Binder mutations against Cmr5

An arginine on one of the target's helices stands out at this site, hydrogen-bonding to the backbone at the starting binder's C-terminal end. The target is the CRISPR type III-B/RAMP module-associated protein Cmr5 from Pseudomonadota, possibly one domain of it, and the binder is a 94-residue helical miniprotein. All structures and binding effects here are computed, and none is measured.

Target sequence: MRKRGANIRHKAKAAPGLIAQNLGPEYETRLRMAVEAFRGGWAQSAHFNDLADTLDLLQLGIALYPGQKADPSTSTAAEVALVAMQNIRERYESRGKIGTTGEELKALELLAEVSMDYWNRRSGALFAEAYRQLRAVRHVQRKAEQEAA

Starting binder: MKKSFKEAIKKIIRKLRLLIEEKKSSRRKVFDIIHDGFQDLAEKDPDFTLEDLKELYEELEEELEKLYEESGGTSDLEAGISFLRIIINRLRRF

Co-folded model of the target and the binder:
């Protein structure tokens, strides 16, 4: 299932959210589009979810490999982005609009840049493991959403 | 919290304690034990809400911190606590 260049993995990964395999151009394009959507004021839930998944994958990668430490600025960028995304979500729930302050936009821009840099300097095996962990959480989460009556 | 959730947490902690005592611990194995425990619960008792799931991860994080103190603090358990905090923060966004 985790074979390099496996077409079967591509078919299995047609699900929503950001799918990054060896951080190809499609991953970078999708991440940059999400940032552009926030910068341009036209962001939707899918763009927020793409950045949220990016944040989760980055933090999972850091947790999986503490011996190959990320630059401290990478961990800081992730923490600042976490707070920004919590505020964006809270404001969306109370006001029905998706948007950022200037500082929040800077946090999302930095998250995108440090995430691309982080994964481009790590093995595809580390990314695949971080992604596997996120998929497992998504699976349980979806079951909870479907079983709620 | 449901009895089945408490039993799942106790089982996860017991497996982690055994893993450490047998000196077979790794970050991946810690993460896998956590996932497998919740996957088993979700298959056996599938009618829980996102709030139940959030509560379950929060309780496990507390229990894992206790195990961390009991064991003298291993880097694998520290990674497991970080893993749980990542999941909890994700669930708060939904």
């Amino acid at each position: 299932m985790r074979k390099r260049g496996a077409n079967i993995r591509h078919k299995a990964k047609a699900a929503p959210g950001l799918i990054a395999q060896n951080l190809g151009p499609e991953y970078e394009t999708r991440l940059r589009m999400a940032v552009e959507a926030f910068r341009g004021g036209w962001a939707q839930s899918a763009h927020f979810n793409d950045l949220a998944d990016t944040l989760d994958l980055l933090q999972l990668g850091i947790a999986l490999y503490p011996g190959q430490k990320a630059d401290p600025s990478t961990s800081t960028a992730a923490e600042v982005a976490l707070v920004a995304m919590q505020n964006i979500r809270e404001r969306y729930e109370s006001r029905g609009k998706i948007g950022t302050t200037g500082e929040e936009l800077k946090a999302l821009e930095l998250l995108a840049e440090v995430s691309m840099d982080y994964w481009n300097r790590r093995s595809g095996a580390l990314f695949a493991e971080a992604y596997r962990q996120l998929r497992a959480v998504r699976h349980v989460q979806r079951k909870a959403e479907q079983e709620a009556a | 919290m449901k009895k089945s959730f408490k039993e799942a947490i106790k089982k996860i902690i017991r497996k982690l304690r055994l893993l450490i005592e047998e000196k077979k611990s790794s970050r991946r194995k810690v993460f896998d034990i956590i996932h497998d425990g919740f996957q088993d619960l979700a298959e056996k008792d599938p009618d829980f809400t996102l709030e139940d799931l959030k509560e379950l991860y929060e309780e496990l994080e507390e229990e894992l911190e206790k195990l961390y103190e009991e064991s003298g603090g291993t880097s694998d358990l520290e990674a497991g606590i970080s893993f749980l905090r990542i999941i909890i923060n994700r669930l708060r966004r939904f």

Every mutation is in the binder. Each mutant is compared with the parent sequence, the best design up to that point.

1. Introduce p.Asn89Tyr and what you get is a large decline in predicted binding. Asn89, in the binder's fourth helix, rests against target Leu82. The mutant has no reliable modelled pose, so its contacts are unknown, but an aromatic ring may be too large here.

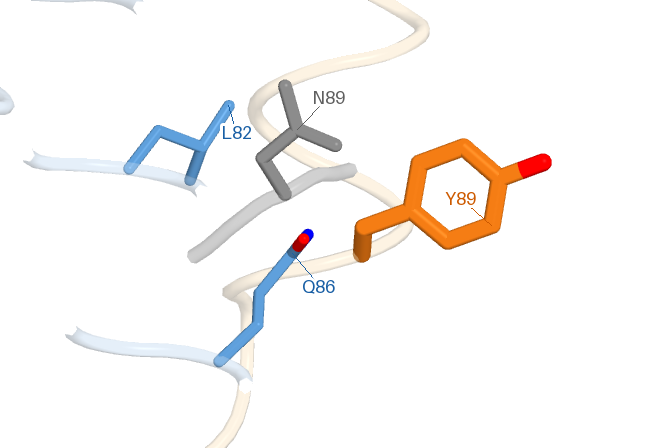
The p.Asn89Tyr site beside target Leu82 and Gln86, with the old side chain gray, the new one orange and target residues blue. Here and below, any dashes link polar atoms that lie close in one sampled model; some don't hold up in repeat predictions, and the text doesn't count them.

2. Together, p.Asp32Asn and p.Phe48Trp leave the binder much weaker in the prediction. Asp32, in the second helix, forms a salt bridge with target Arg132, though it also lies near target Glu129. The binder's loop residue Phe48 covers target Val140 and Ala144. The mutant cannot be placed with confidence, and either the lost charge or the larger ring could be responsible.

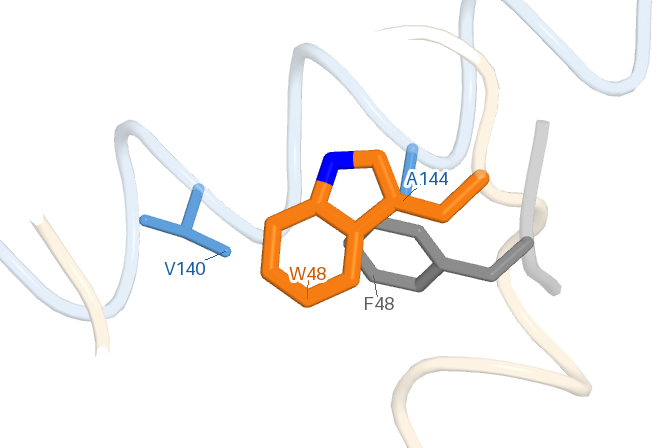
Close-up of p.Phe48Trp with target Val140 and Ala144.

3. With p.Pro46His, the binder is predicted to hold the target far more loosely. Pro46 lies in the loop after the second helix and touches target Glu147. No dependable pose emerges. Proline restricts the backbone, so replacing it may loosen the loop.

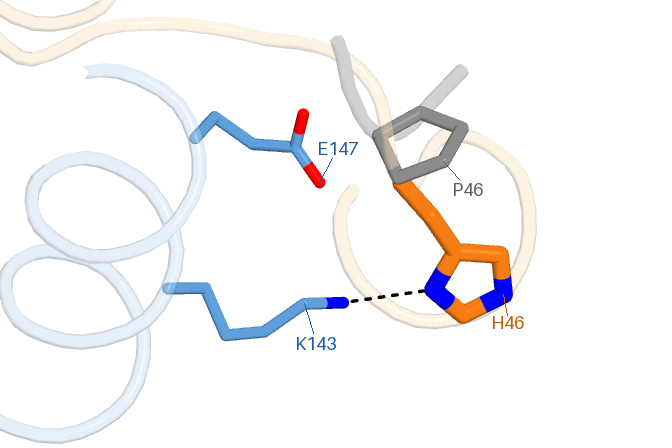
Close-up of p.Pro46His with target Lys143 and Glu147.

4. Introduce p.Pro46Asn and the result is a decline in predicted binding. The proline against target Glu147 is again removed, and the pose is again uncertain. The smaller amide costs less than histidine, but both results suggest that the loop benefits from proline's rigidity.

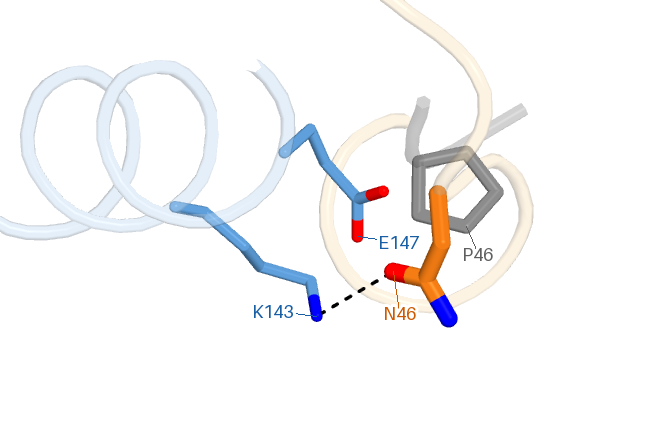
Close-up of p.Pro46Asn with target Lys143 and Glu147.

5. The mutation p.Ala42Ile makes for a much weaker binder in the model. Ala42, late in the second helix, only grazes target Val140 and Lys143. No trustworthy pose is found for the mutant. A branched side chain may crowd the helix where alanine fits.

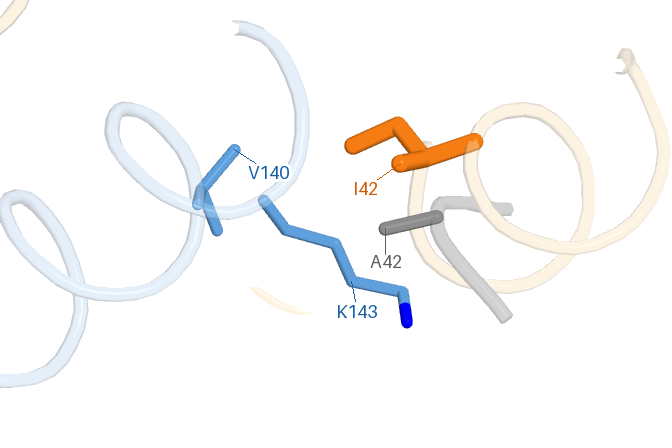
Close-up of p.Ala42Ile with target Val140 and Lys143.

6. Carrying p.Leu53Ile and p.Leu91Asn, the binder is expected to bind far more loosely. Leu53, in the third helix, meets target Val140, and Leu91, in the fourth, meets target Gln141. One mutation moves a branch toward the backbone and the other makes a hydrophobic position polar. Either could upset packing, and the uncertain pose cannot separate them.

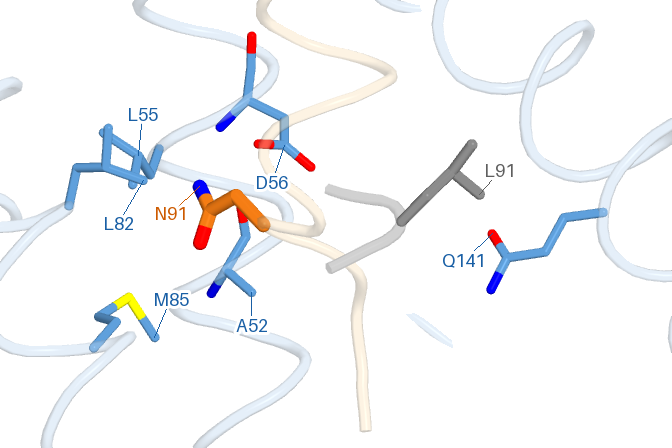
The p.Leu91Asn site, laid onto the parent's pose, with target residues including Asp56, Met85 and Gln141.

7. Introduce p.Ile86Leu with p.Phe94Trp and predicted binding declines. Ile86, in the fourth helix, lies against target Gln59 and Leu60. The terminal Phe94 touches target Gln141, and its backbone hydrogen-bonds to target Arg89. The mutant lacks a reliable pose, and either the reshaped aliphatic chain or the bulkier terminus may be the cause.

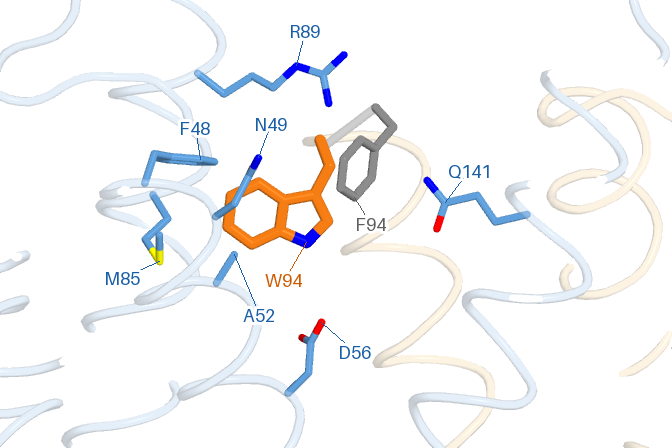
The p.Phe94Trp site, laid onto the parent's pose, with target residues including Met85, Arg89 and Gln141.

8. The mutation p.Arg92Lys leaves the binder much stronger in the prediction. Arg92, near the end of the fourth helix, makes a backbone hydrogen bond to target Arg89. Lys92 keeps the positive charge but has no persistent target contact, while binder Leu53 gains packing against target Gln141. These contacts do not explain so large a gain. This mutant becomes the parent sequence.

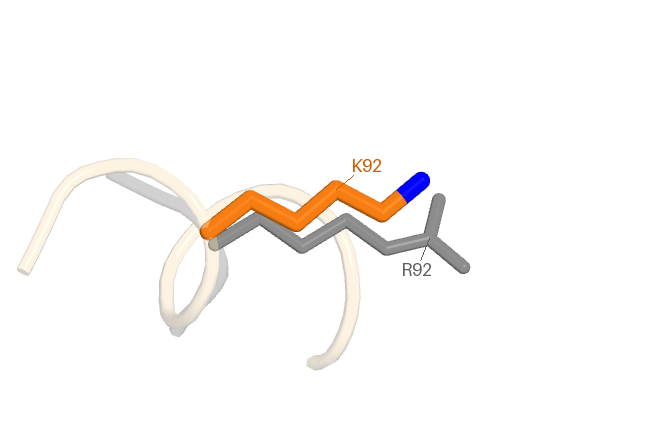
Close-up of p.Arg92Lys, with no target residue near enough to be drawn.

9. With p.Ile87Tyr and p.Arg93Glu, modelled binding is far looser. Both sit in the fourth helix. Ile87 packs against target Val137, while Arg93 touches target Phe48, pairs with target Asp56 and bonds through its backbone to target Arg89. The mutant cannot be docked reliably. Glutamate could repel Asp56, and tyrosine could overfill the space at Val137.

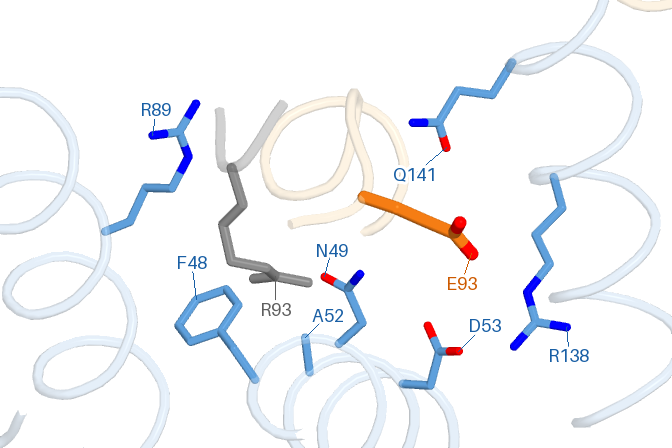
The p.Arg93Glu site, laid onto the parent's pose, with target residues including Phe48, Asp53 and Arg89.

10. Introduce p.Phe94Met and what you get is an improvement in predicted binding. In the current parent sequence, the terminal Phe94 only packs against target Gln141. Met94 keeps that contact and restores the backbone hydrogen bond to target Arg89. A flexible side chain probably lets the terminus settle more easily than a rigid ring does. The mutation joins p.Arg92Lys in the parent sequence.

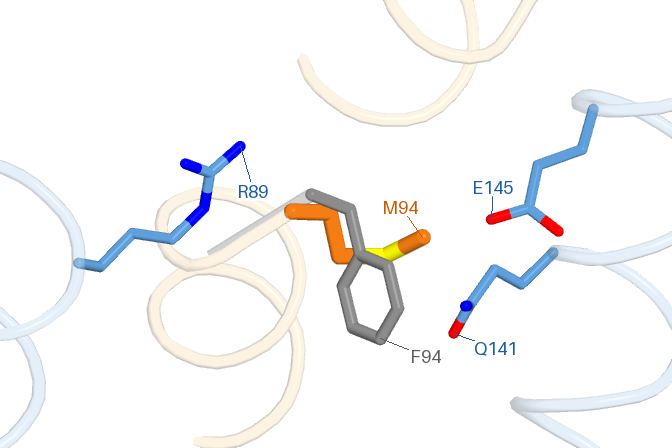
Close-up of p.Phe94Met with target Arg89, Gln141 and Glu145.

11. The mutation p.Gln39Met leaves a much weaker binder by computation. Gln39, in the second helix, touches target His139. Met39 keeps this contact and also reaches target Val140 and Lys143, so the contacts do not account for the loss. A polar amide may suit the surroundings of histidine and lysine better.

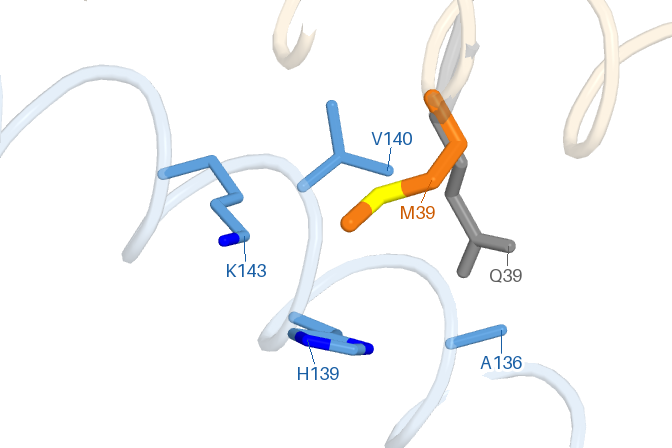
Close-up of p.Gln39Met with target Ala136, His139, Val140 and Lys143.

12. With p.Leu53Phe, the binder is predicted to grip the target far more loosely. Leu53, in the third helix, packs against target Val140 and Gln141, whereas Phe53 retains only Val140. The flat ring probably fits this helical surface less well than leucine.

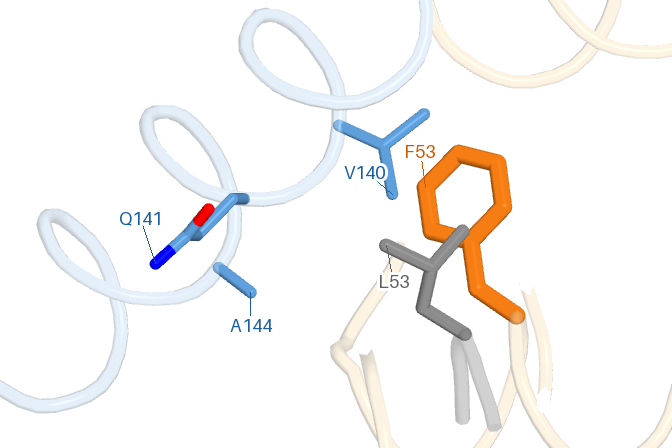
Close-up of p.Leu53Phe with target Val140, Gln141 and Ala144.

13. Introduce p.Leu53Trp and predicted binding declines. Trp53 also gives up target Gln141, keeping Val140 and adding Lys143 and Ala144. Binder His35, Phe48 and Tyr57 gain contacts, but Gln39, Leu50 and Ile87 lose their hold on target His139, Ala144 and Val137, respectively. Aromatic bulk seems to disturb the fit, with tryptophan's extra contacts perhaps offsetting part of the cost.

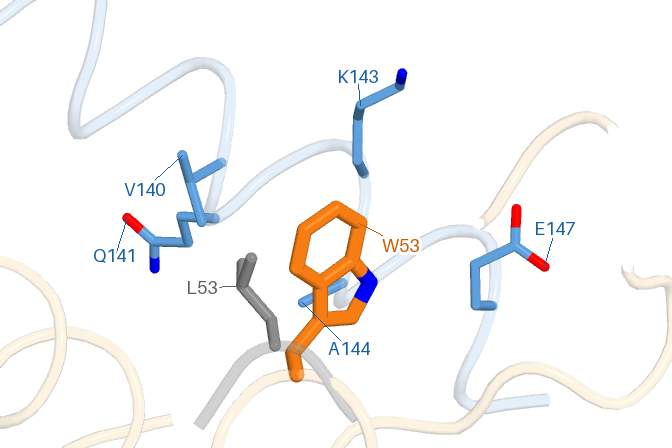
Close-up of p.Leu53Trp with target residues including Val140, Lys143 and Ala144.

14. The mutation p.Ile86Met leaves the binder much weaker in the model. Ile86 sits against target Asp56, Gln59 and Leu60, whereas Met86 makes no lasting target contact. Binder Met94 also loses its backbone bond to target Arg89. Isoleucine's compact, branched shape may help seat the fourth helix.

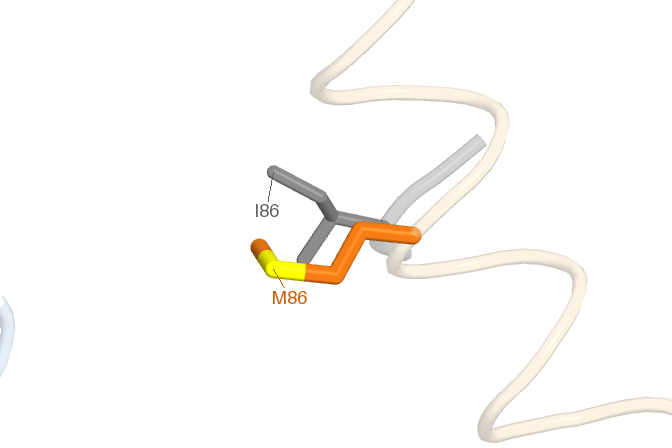
The p.Ile86Met site, with the parent laid onto the new pose and no target residue near enough to be drawn.

15. With p.Phe48Tyr and p.Leu50Thr, binding is expected to be looser. The binder's Phe48 now only brushes target Ala144 and Glu147, while Tyr48 hydrogen-bonds to the backbone of target Val140 and packs against Val140, Lys143 and Ala144. In the third helix, Leu50 rests on target Ala144, but the shorter Thr50 scarcely reaches Ala144 and Glu145. Binder Gln39 also loses target His139. These losses may outweigh the new bond, though neither mutation is tested alone.

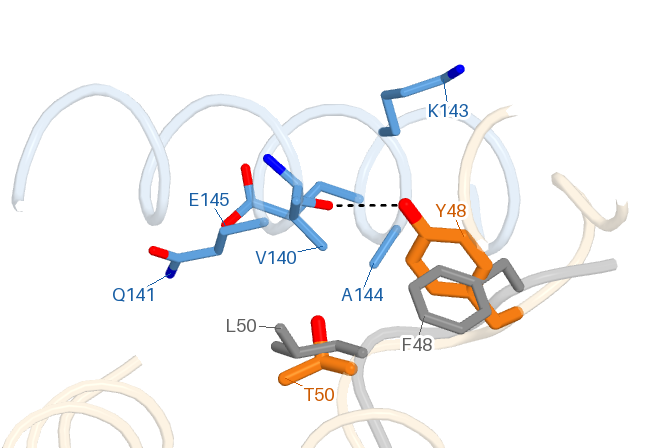
Close-up of p.Phe48Tyr and p.Leu50Thr with target residues including Val140, Lys143 and Ala144.

16. Introduce p.Phe31Gln with p.Arg93Leu and the result is an improvement in predicted binding. In the second helix, Phe31 touches target Leu64 and Gln133. Gln31 keeps Gln133 and trades Leu64 for a hydrogen bond to target Arg132. Leu93 gives up arginine's salt bridge with target Asp56, keeps target Phe48 and the backbone bond to Arg89, and adds packing against target Met85 and Gln86. Binder His35 and Phe38 gain contacts, while Arg27, Leu50 and Leu53 lose some. An amide among polar residues and a leucine among hydrophobic ones are both plausible gains, but neither can be credited alone. Both are carried forward.

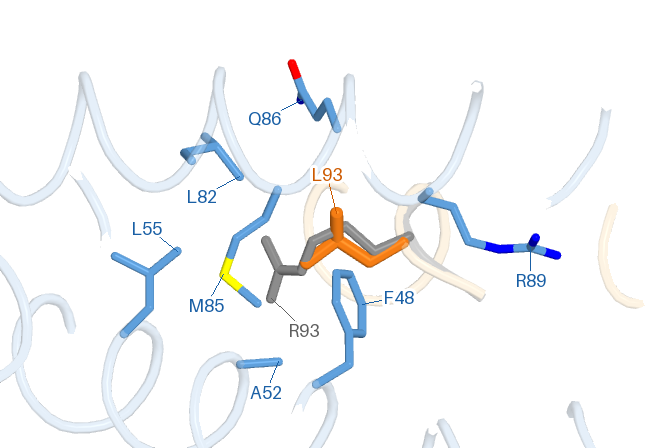
Close-up of p.Arg93Leu with target residues including Phe48, Met85, Gln86 and Arg89.

The best design carries p.Phe31Gln, p.Arg92Lys, p.Arg93Leu and p.Phe94Met. It is predicted to bind far better than the starting binder, with a confidently modelled interface.

Final binder: MKKSFKEAIKKIIRKLRLLIEEKKSSRRKVQDIIHDGFQDLAEKDPDFTLEDLKELYEELEEELEKLYEESGGTSDLEAGISFLRIIINRLKLM

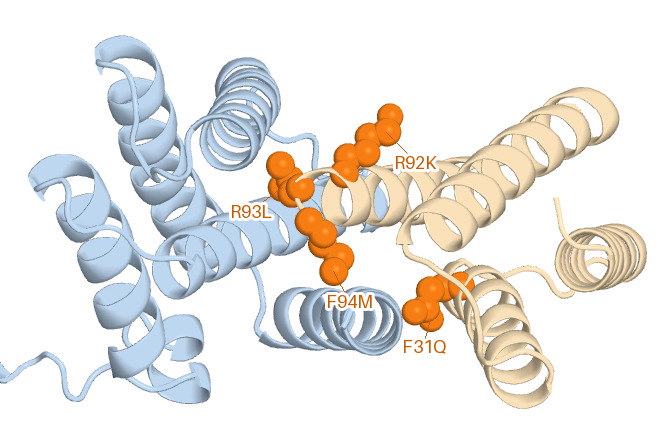
The final complex, with the target pale blue, the binder pale orange and side chains that differ from the start as orange spheres.

Against this target, the predictions favor aliphatic side chains along the binder's fourth helix: Ile86 against target Gln59 and Leu60, Ile87 and Leu91 around target Val137 and Val140, and Leu93 against target Phe48 and Met85. They prefer lysine to arginine at binder position 92 and methionine to phenylalanine at 94, with the backbone of 93 and 94 bonding to target Arg89. Binder Arg90, never varied, pairs with target Asp53 and Asp56. On the second helix, the favored design meets target Arg132 with polar Gln31 and acidic Asp32. The predictions also favor keeping binder Gln39, Ala42, Pro46, Leu53 and Asn89. They argue against aromatic rings at 53 and 89, isoleucine at 42, methionine at 39 or 86 and, less certainly, a negative charge at 93.